# Designing a minibinder for a DinB-like protein

The target was a DinB-like domain-containing protein from Gemmataceae.

Target sequence: MTPPKHPAGEHQPNPNPTPESRAACVAQLESLADQLVAAVAGLDADQLGTKYVNWTIRQIIAHLADSHANAFIRFKWALTEDHPTIKAYKQWEWSQLPDGDLDPSLSIPLIAALHARWAYLVKQLRPKDFAKTFLHPEGGKVYTLDSALEMYAWHGRHHTAQITWIRQNRGW

Starting minibinder: MKRELSPFAEVYLRHFLKYYFARQGESPSEEDIELYYSLVEKELQSPDFKRKMSSSGSDSLSVVLSLLQKAAAEVLERKRRRQ

A model of the two together, with the target as the first chain:
Amino acid sequence: MTPPKHPAGEHQPNPNPTPESRAACVAQLESLADQLVAAVAGLDADQLGTKYVNWTIRQIIAHLADSHANAFIRFKWALTEDHPTIKAYKQWEWSQLPDGDLDPSLSIPLIAALHARWAYLVKQLRPKDFAKTFLHPEGGKVYTLDSALEMYAWHGRHHTAQITWIRQNRGW
Amino acid sequence: MKRELSPFAEVYLRHFLKYYFARQGESPSEEDIELYYSLVEKELQSPDFKRKMSSSGSDSLSVVLSLLQKAAAEVLERKRRRQ
Repeated sequence: MTPPKHPAGEHQPNPNPTPESRAACVAQLESLADQLVAAVAGLDADQLGTKYVNWTIRQIIAHLADSHANAFIRFKWALTEDHPTIKAYKQWEWSQLPDGDLDPSLSIPLIAALHARWAYLVKQLRPKDFAKTFLHPEGGKVYTLDSALEMYAWHGRHHTAQITWIRQNRGW
Repeated sequence: MKRELSPFAEVYLRHFLKYYFARQGESPSEEDIELYYSLVEKELQSPDFKRKMSSSGSDSLSVVLSLLQKAAAEVLERKRRRQ
């Protein structure tokens, strides 16, 4: 069966963020490591090497660690500089580095600890801080911290859904 | 027992154990997690671990991971003996 492009649906921008919608995004970030643990429960080493199109389950989880480390740094840049241009990274090339194929025992706990610190930071922000911005140089896309927070919460759901789709498609 | 682990270290260890257990088809209880914290803390203070770390050179990550896996295996073994 052909893997869907968006197994958790496309990201839908929220034009009217509220304290409640921000808290929901933070809760999604805080729960991601547990969702990944559940998604890989009972899988053996060979099963973790199964691809969703181009990435193995191991690579998907390592990508989440890499991507969300970048996201945390981008939040700090936006909070400390005036509309900074962030550094884009080549996610395919990063996934091909030697640490892209590591067992999730090195990625999942890292995601959990990173998200605990990131959530702590976000919970301390003033409402006006969420309007602060950064520029992604590819395509000239501007993110507010609100839109970035929502996008990364969705990004976690997106990649988790790739793993659960593999399980459903394989009968695992 | 006196806990010297930081809250962020505990988040890391908790999810290491959860992942380790999940690969074995198990899920740790809070009792299991507390045992894991105490076993890891005890081993980190042990002379054997300190000797391995001081002699590991550039391979200190491997020494730490072995400690985490050994402690996780012990927690799982004890859980299974209670069942």

Every structure and every change in binding described here was predicted by a computer model, not measured.

## Along the binder's first helix

The first step was F8K, in helix 1 of the binder, where the phenylalanine rested against the target's A116 and R117. The mutation was predicted to be harmful. The lysine placed a positive charge near R117, and although the binder's V11 picked up a contact with the target's A113, its R23 lost one with the target's L48. Trading a ring that could lie along an arginine for a charge that repels it was the likely problem, and the starting design was kept.

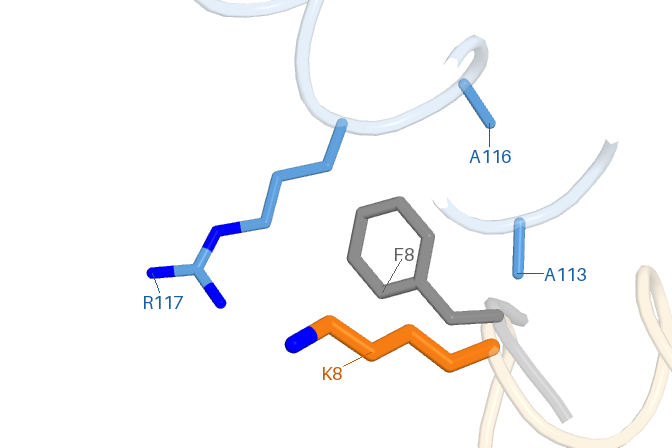
F8K beside the target's A113, A116 and R117, with the old side chain in gray, the new one in orange and target residues in blue. Here and below, any dashes link polar atoms that lie close in one sampled model; some don't hold up in repeat predictions, and the text doesn't count them.

Two turns along the helix, F16V shrank a side chain that touched the target's S105 and P109. This was predicted to be harmless but no improvement, so it was not adopted. Valine still reached P109 while letting go of S105, which suggests that a smaller nonpolar group could do most of the work here.

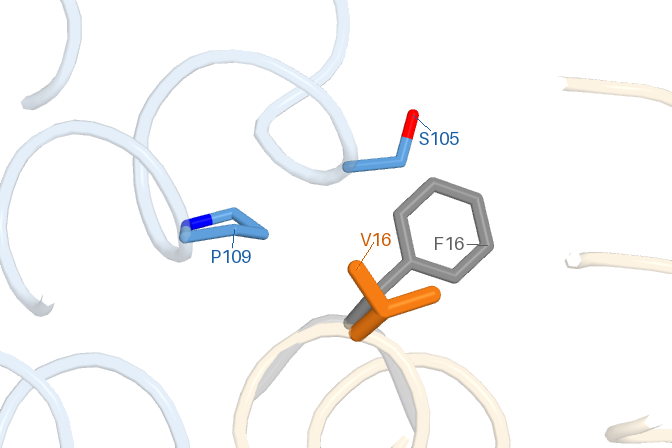
F16V with the target's S105 and P109.

R23Q replaced an arginine that formed a salt bridge with the target's D103, leaned on L48 and hydrogen-bonded to the backbone of L43. The variant was expected to be a stronger binder, and it became the parent sequence, the best design so far and the basis for further mutations. Glutamine hydrogen-bonded to the backbone of both G42 and L43 in the target. The salt bridge and the L48 contact went, as did the packing of the binder's Y19 against D103. A shorter, neutral amide apparently suited the exposed backbone of this target loop well enough to outweigh those losses.

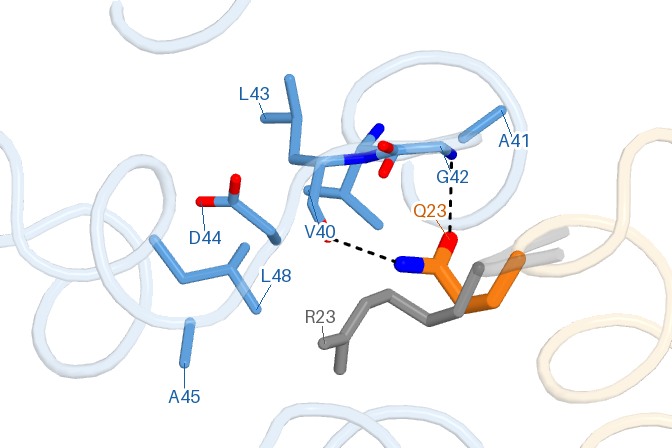
R23Q next to the target's V40 through A45 and L48.

## Helix 4 and the loop before helix 1

On helix 4 of the binder, L65 lay against the target's L106. Swapping it for its isomer with L65I made no appreciable difference in silico, and leucine stayed. Isoleucine met the same target residue, so the exact branching of the side chain seemed to matter little.

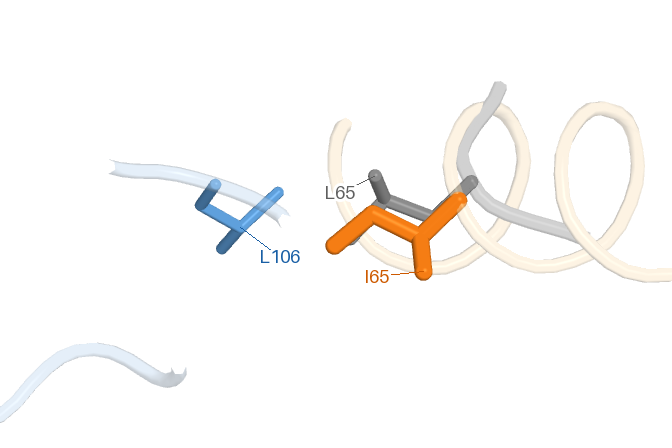
L65I and the target's L106.

S6P altered a binder loop residue just ahead of helix 1, where serine had no consistent contact with the target. The mutation was expected to hurt and was dropped. Proline had no consistent contact either, so the interface does not explain the result. One possibility is that it constrained the backbone leading into the helix, especially with another proline already at position 7.

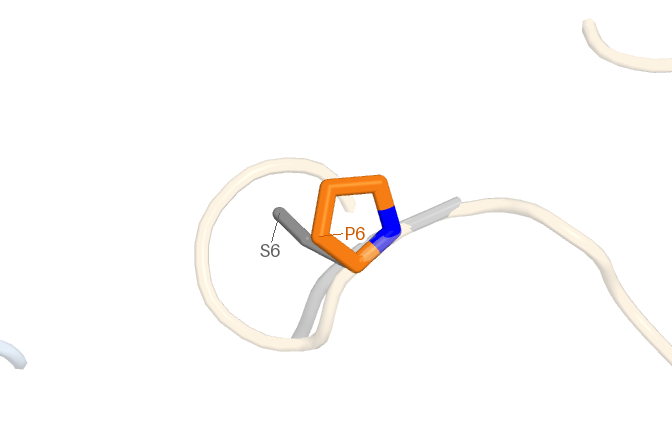
S6P, with no target residue near enough to be drawn.

## The face of helix 1

The binder's H15 sat among the target's A33, P109 and A112 and made a hydrogen bond to D34. With H15F, the design underperformed the parent sequence in silico. Phenylalanine touched all of those residues, and the binder's V11 gained a contact with the target's A113, but the hydrogen bond was gone. Histidine probably fitted better because it offered both a ring for the nonpolar surface and a polar nitrogen for the aspartate.

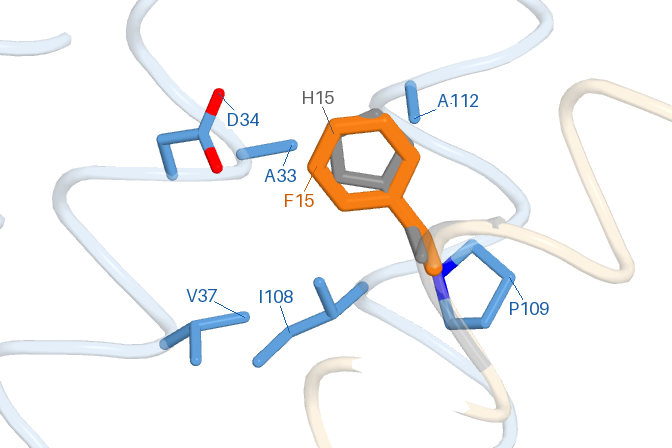
H15F among the target's A33, D34, V37, I108, P109 and A112.

Y12I removed a binder ring that covered the target's P109, L110 and A113. The predicted effect was neutral, and the parent sequence was retained. Isoleucine held on to P109 and A113 but not L110, and the binder's F16 slipped off P109. This patch of the target seemed to accept a nonpolar side chain without needing either the ring or its hydroxyl.

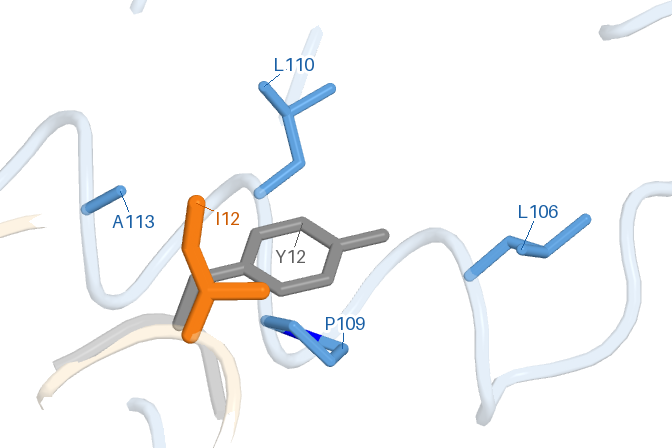
Y12I facing the target's L106, P109, L110 and A113.

Next came Q23I, at the binder glutamine that hydrogen-bonded to the backbone of the target's G42 and L43. It was predicted to be very harmful and was discarded. The model could no longer place the binder on the target with confidence, leaving no new contacts to interpret. Arginine and glutamine had both donated hydrogen bonds to this loop, which an isoleucine side chain cannot do, and that is a plausible cause.

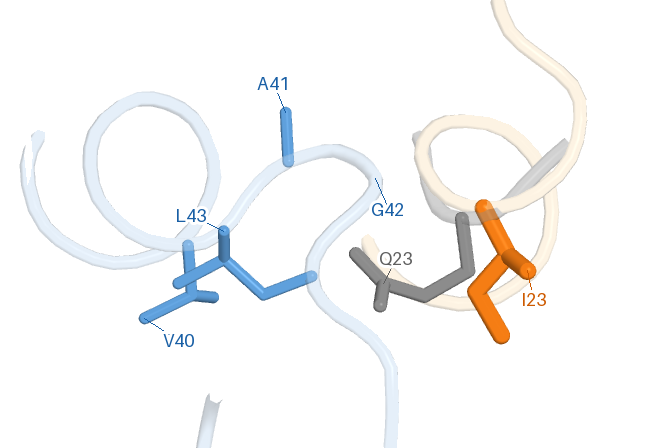
Q23I laid onto the pose of the parent sequence, near the target's V40, A41, G42 and L43.

H15K put a lysine in place of the binder histidine that bonded to the target's D34 and nestled against A33, P109 and A112. This variant was expected to be a much weaker binder, so histidine remained. Again, no reliable binding pose emerged. Lysine might in principle pair with D34, but its flexible, charged chain was probably a poor substitute for a flat ring in such nonpolar surroundings.

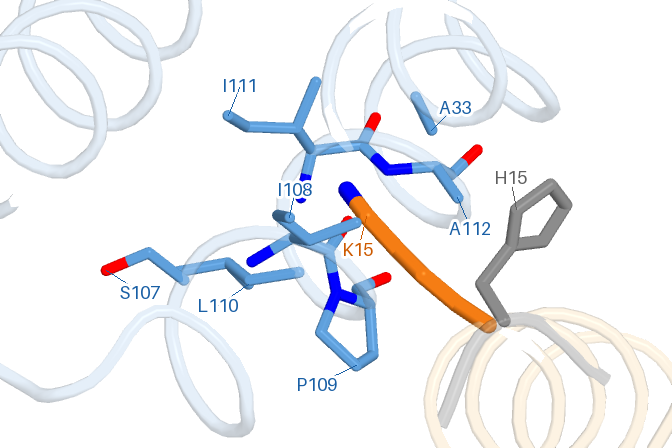
H15K overlaid on the pose of the parent sequence, with the target's A33 and S107 through A112.

## Around the target's S105, L106 and D34

L65Q introduced a polar group on binder helix 4, where leucine's contact was with the target's L106. It was predicted to be helpful and joined R23Q in the parent sequence. Glutamine still lay against L106 and added a hydrogen bond to the target's S105. The likely advantage was that its carbon stem preserved the packing while its amide reached a partner that neither leucine nor isoleucine could bond to.

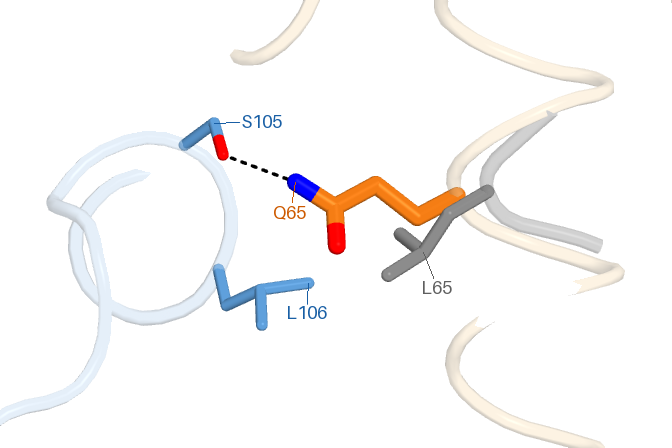
L65Q with the target's S105 and L106.

H15F was then tried on this updated background, in which the binder's histidine touched the target's A33 and A112 and still bonded to D34. As before, it was expected to hurt and was not kept. Phenylalanine contacted A33, D34, P109 and A112 without making a hydrogen bond. Seeing this in both backgrounds strengthened the inference that extra packing did not make up for the lost polar link.

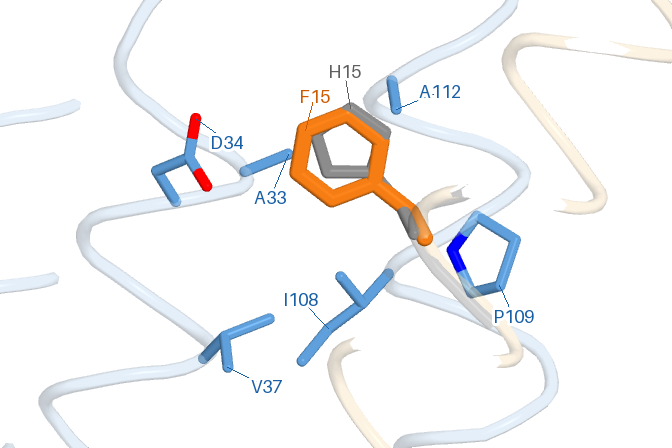
H15F in the Q65 background, surrounded by the target's A33, D34, V37, I108, P109 and A112.

L61F enlarged another helix 4 residue of the binder that rested on the target's L106. The variant performed about as well as the parent sequence in silico, and leucine was left in place. The ring touched L106 and found no new partner, which may be why the added bulk brought nothing.

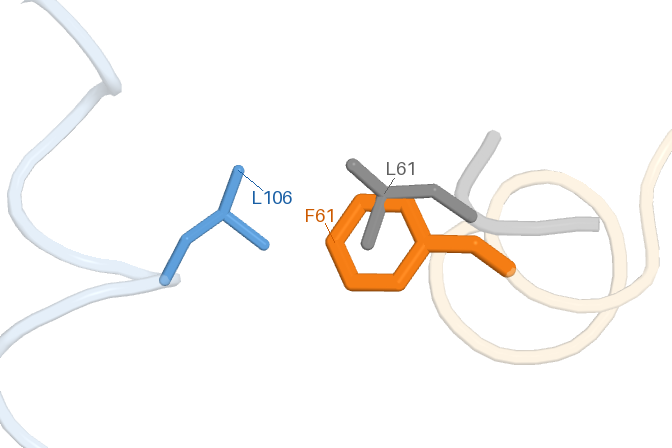
L61F against the target's L106.

Back on helix 1, the binder's K18 formed a salt bridge with the target's D34 and lay across V37. K18R conserved the charge, and it was predicted to be harmful. Arginine kept the salt bridge but packed against D34 instead of V37. Lysine, which was retained, may have been better shaped to cover the valine while presenting its charge to the aspartate.

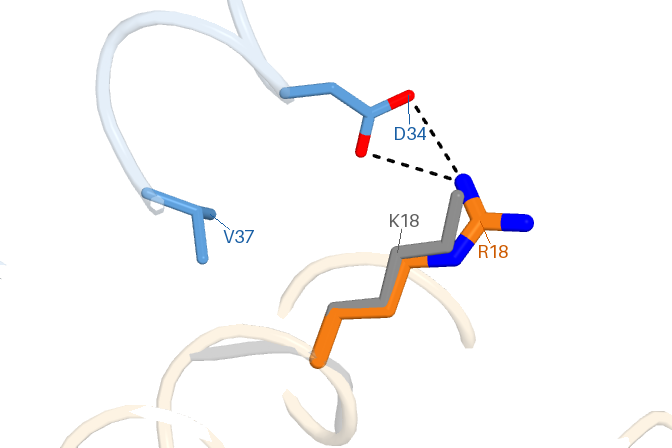
K18R near the target's D34 and V37.

## The small and nonpolar side chains of helix 1

A22G took away the binder methyl group that touched the target's A41. The result was expected to be a weaker binder and was set aside. Glycine made a backbone-to-backbone hydrogen bond with the target's G42, a bond also seen with alanine in the starting design, but the packing on A41 disappeared. That loss, perhaps along with glycine's tendency to loosen a helix, could account for the decline.

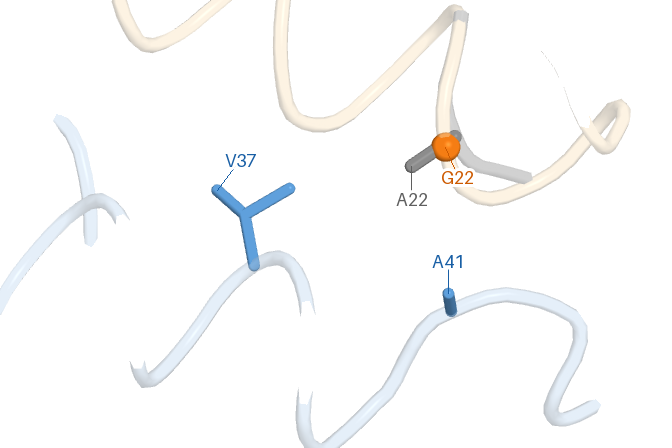
A22G alongside the target's V37 and A41.

The binder's V11 fitted against the target's A112 and A116. V11F underperformed by a wide margin in silico, so valine stayed. Despite its size, phenylalanine touched only A116. These alanines probably let the target's helix come very close to the binder's, leaving room for a compact side chain but not for a ring.

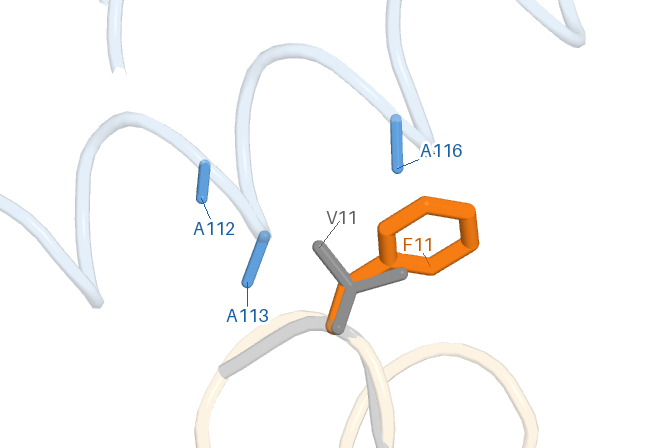
V11F opposite the target's A112, A113 and A116.

F16R brought a charge to the binder position where phenylalanine met the target's S105 and P109. The mutation was expected to hurt and was not carried forward. Arginine contacted only P109, just as valine had. Since valine was tolerated, the lost S105 contact is an unlikely explanation, and a charged group with no partner on this surface is a better one.

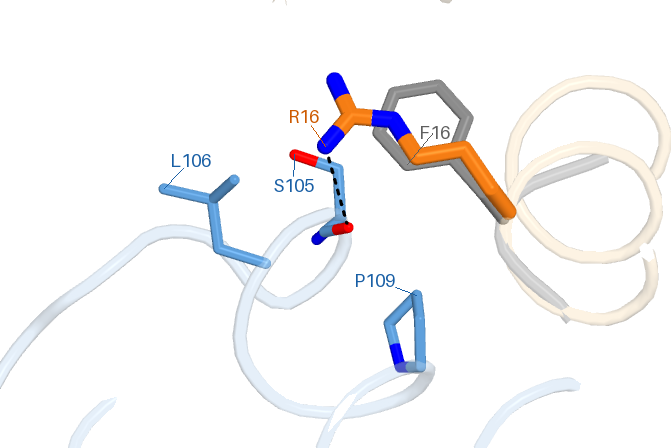
F16R with the target's S105, L106 and P109.

Y12F removed the hydroxyl from the binder's tyrosine, which by now lay on the target's P109 and L110. The variant outperformed the parent sequence in silico and replaced it. Phenylalanine touched the same residues, so the contacts alone do not explain the gain. The hydroxyl had made no hydrogen bond to the target and may have been costly to shield from water. Isoleucine had also lacked it, but had given up L110, which could be why it only broke even.

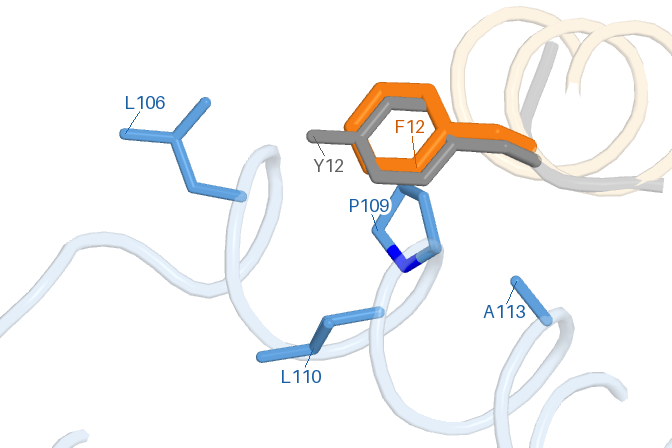
Y12F beside the target's L106, P109, L110 and A113.

## What this target wants from a binder

The best design carried Y12F/R23Q/L65Q. It was expected to be a much stronger binder than the starting design, and its interface was predicted with confidence.

Final minibinder: MKRELSPFAEVFLRHFLKYYFAQQGESPSEEDIELYYSLVEKELQSPDFKRKMSSSGSDSLSVVQSLLQKAAAEVLERKRRRQ

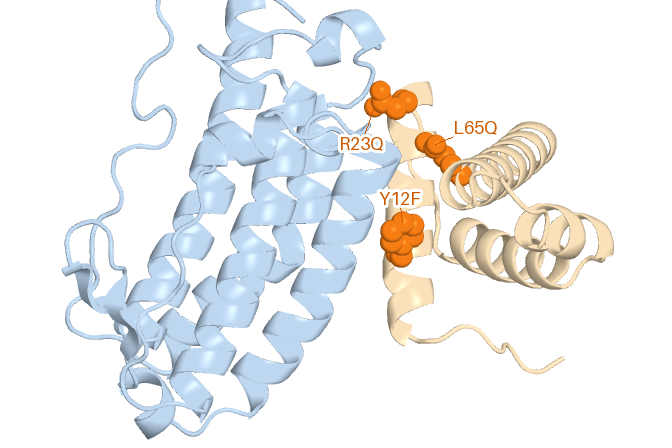
The final complex, with the target in pale blue, the binder in pale orange and the side chains that differ from the start as orange spheres.

Binder helix 1 carried most of the modelled interface. Along its nonpolar stretch, the predictions favored phenylalanine at position 8 against the target's A116 and R117, a compact valine at 11 against A112 and A116, and phenylalanine at 12 over P109 and L110. Position 16 accepted either phenylalanine or valine, and alanine at 22 suited the target's A41. The binder's Y19 packed against the target's V40, P104, S105 and I108, but it was never mutated, so its preferences remain untested.

The favored polar residues each had a specific partner on the target: histidine at 15 and lysine at 18 for D34, and glutamine at 23 for the backbone of G42 and L43. On helix 4, glutamine at 65 combined packing on the target's L106 with a hydrogen bond to S105, while leucine or phenylalanine served equally at 61.

The predictions argued most strongly against a bulky ring at binder position 11, lysine at 15 and isoleucine at 23. They also disfavored positive charge at 8 or 16, phenylalanine at 15, arginine at 18, glycine at 22 and proline at 6. Overall, they favored closely fitting nonpolar side chains on the target's helices, with polar groups placed where the target offered something to bond to.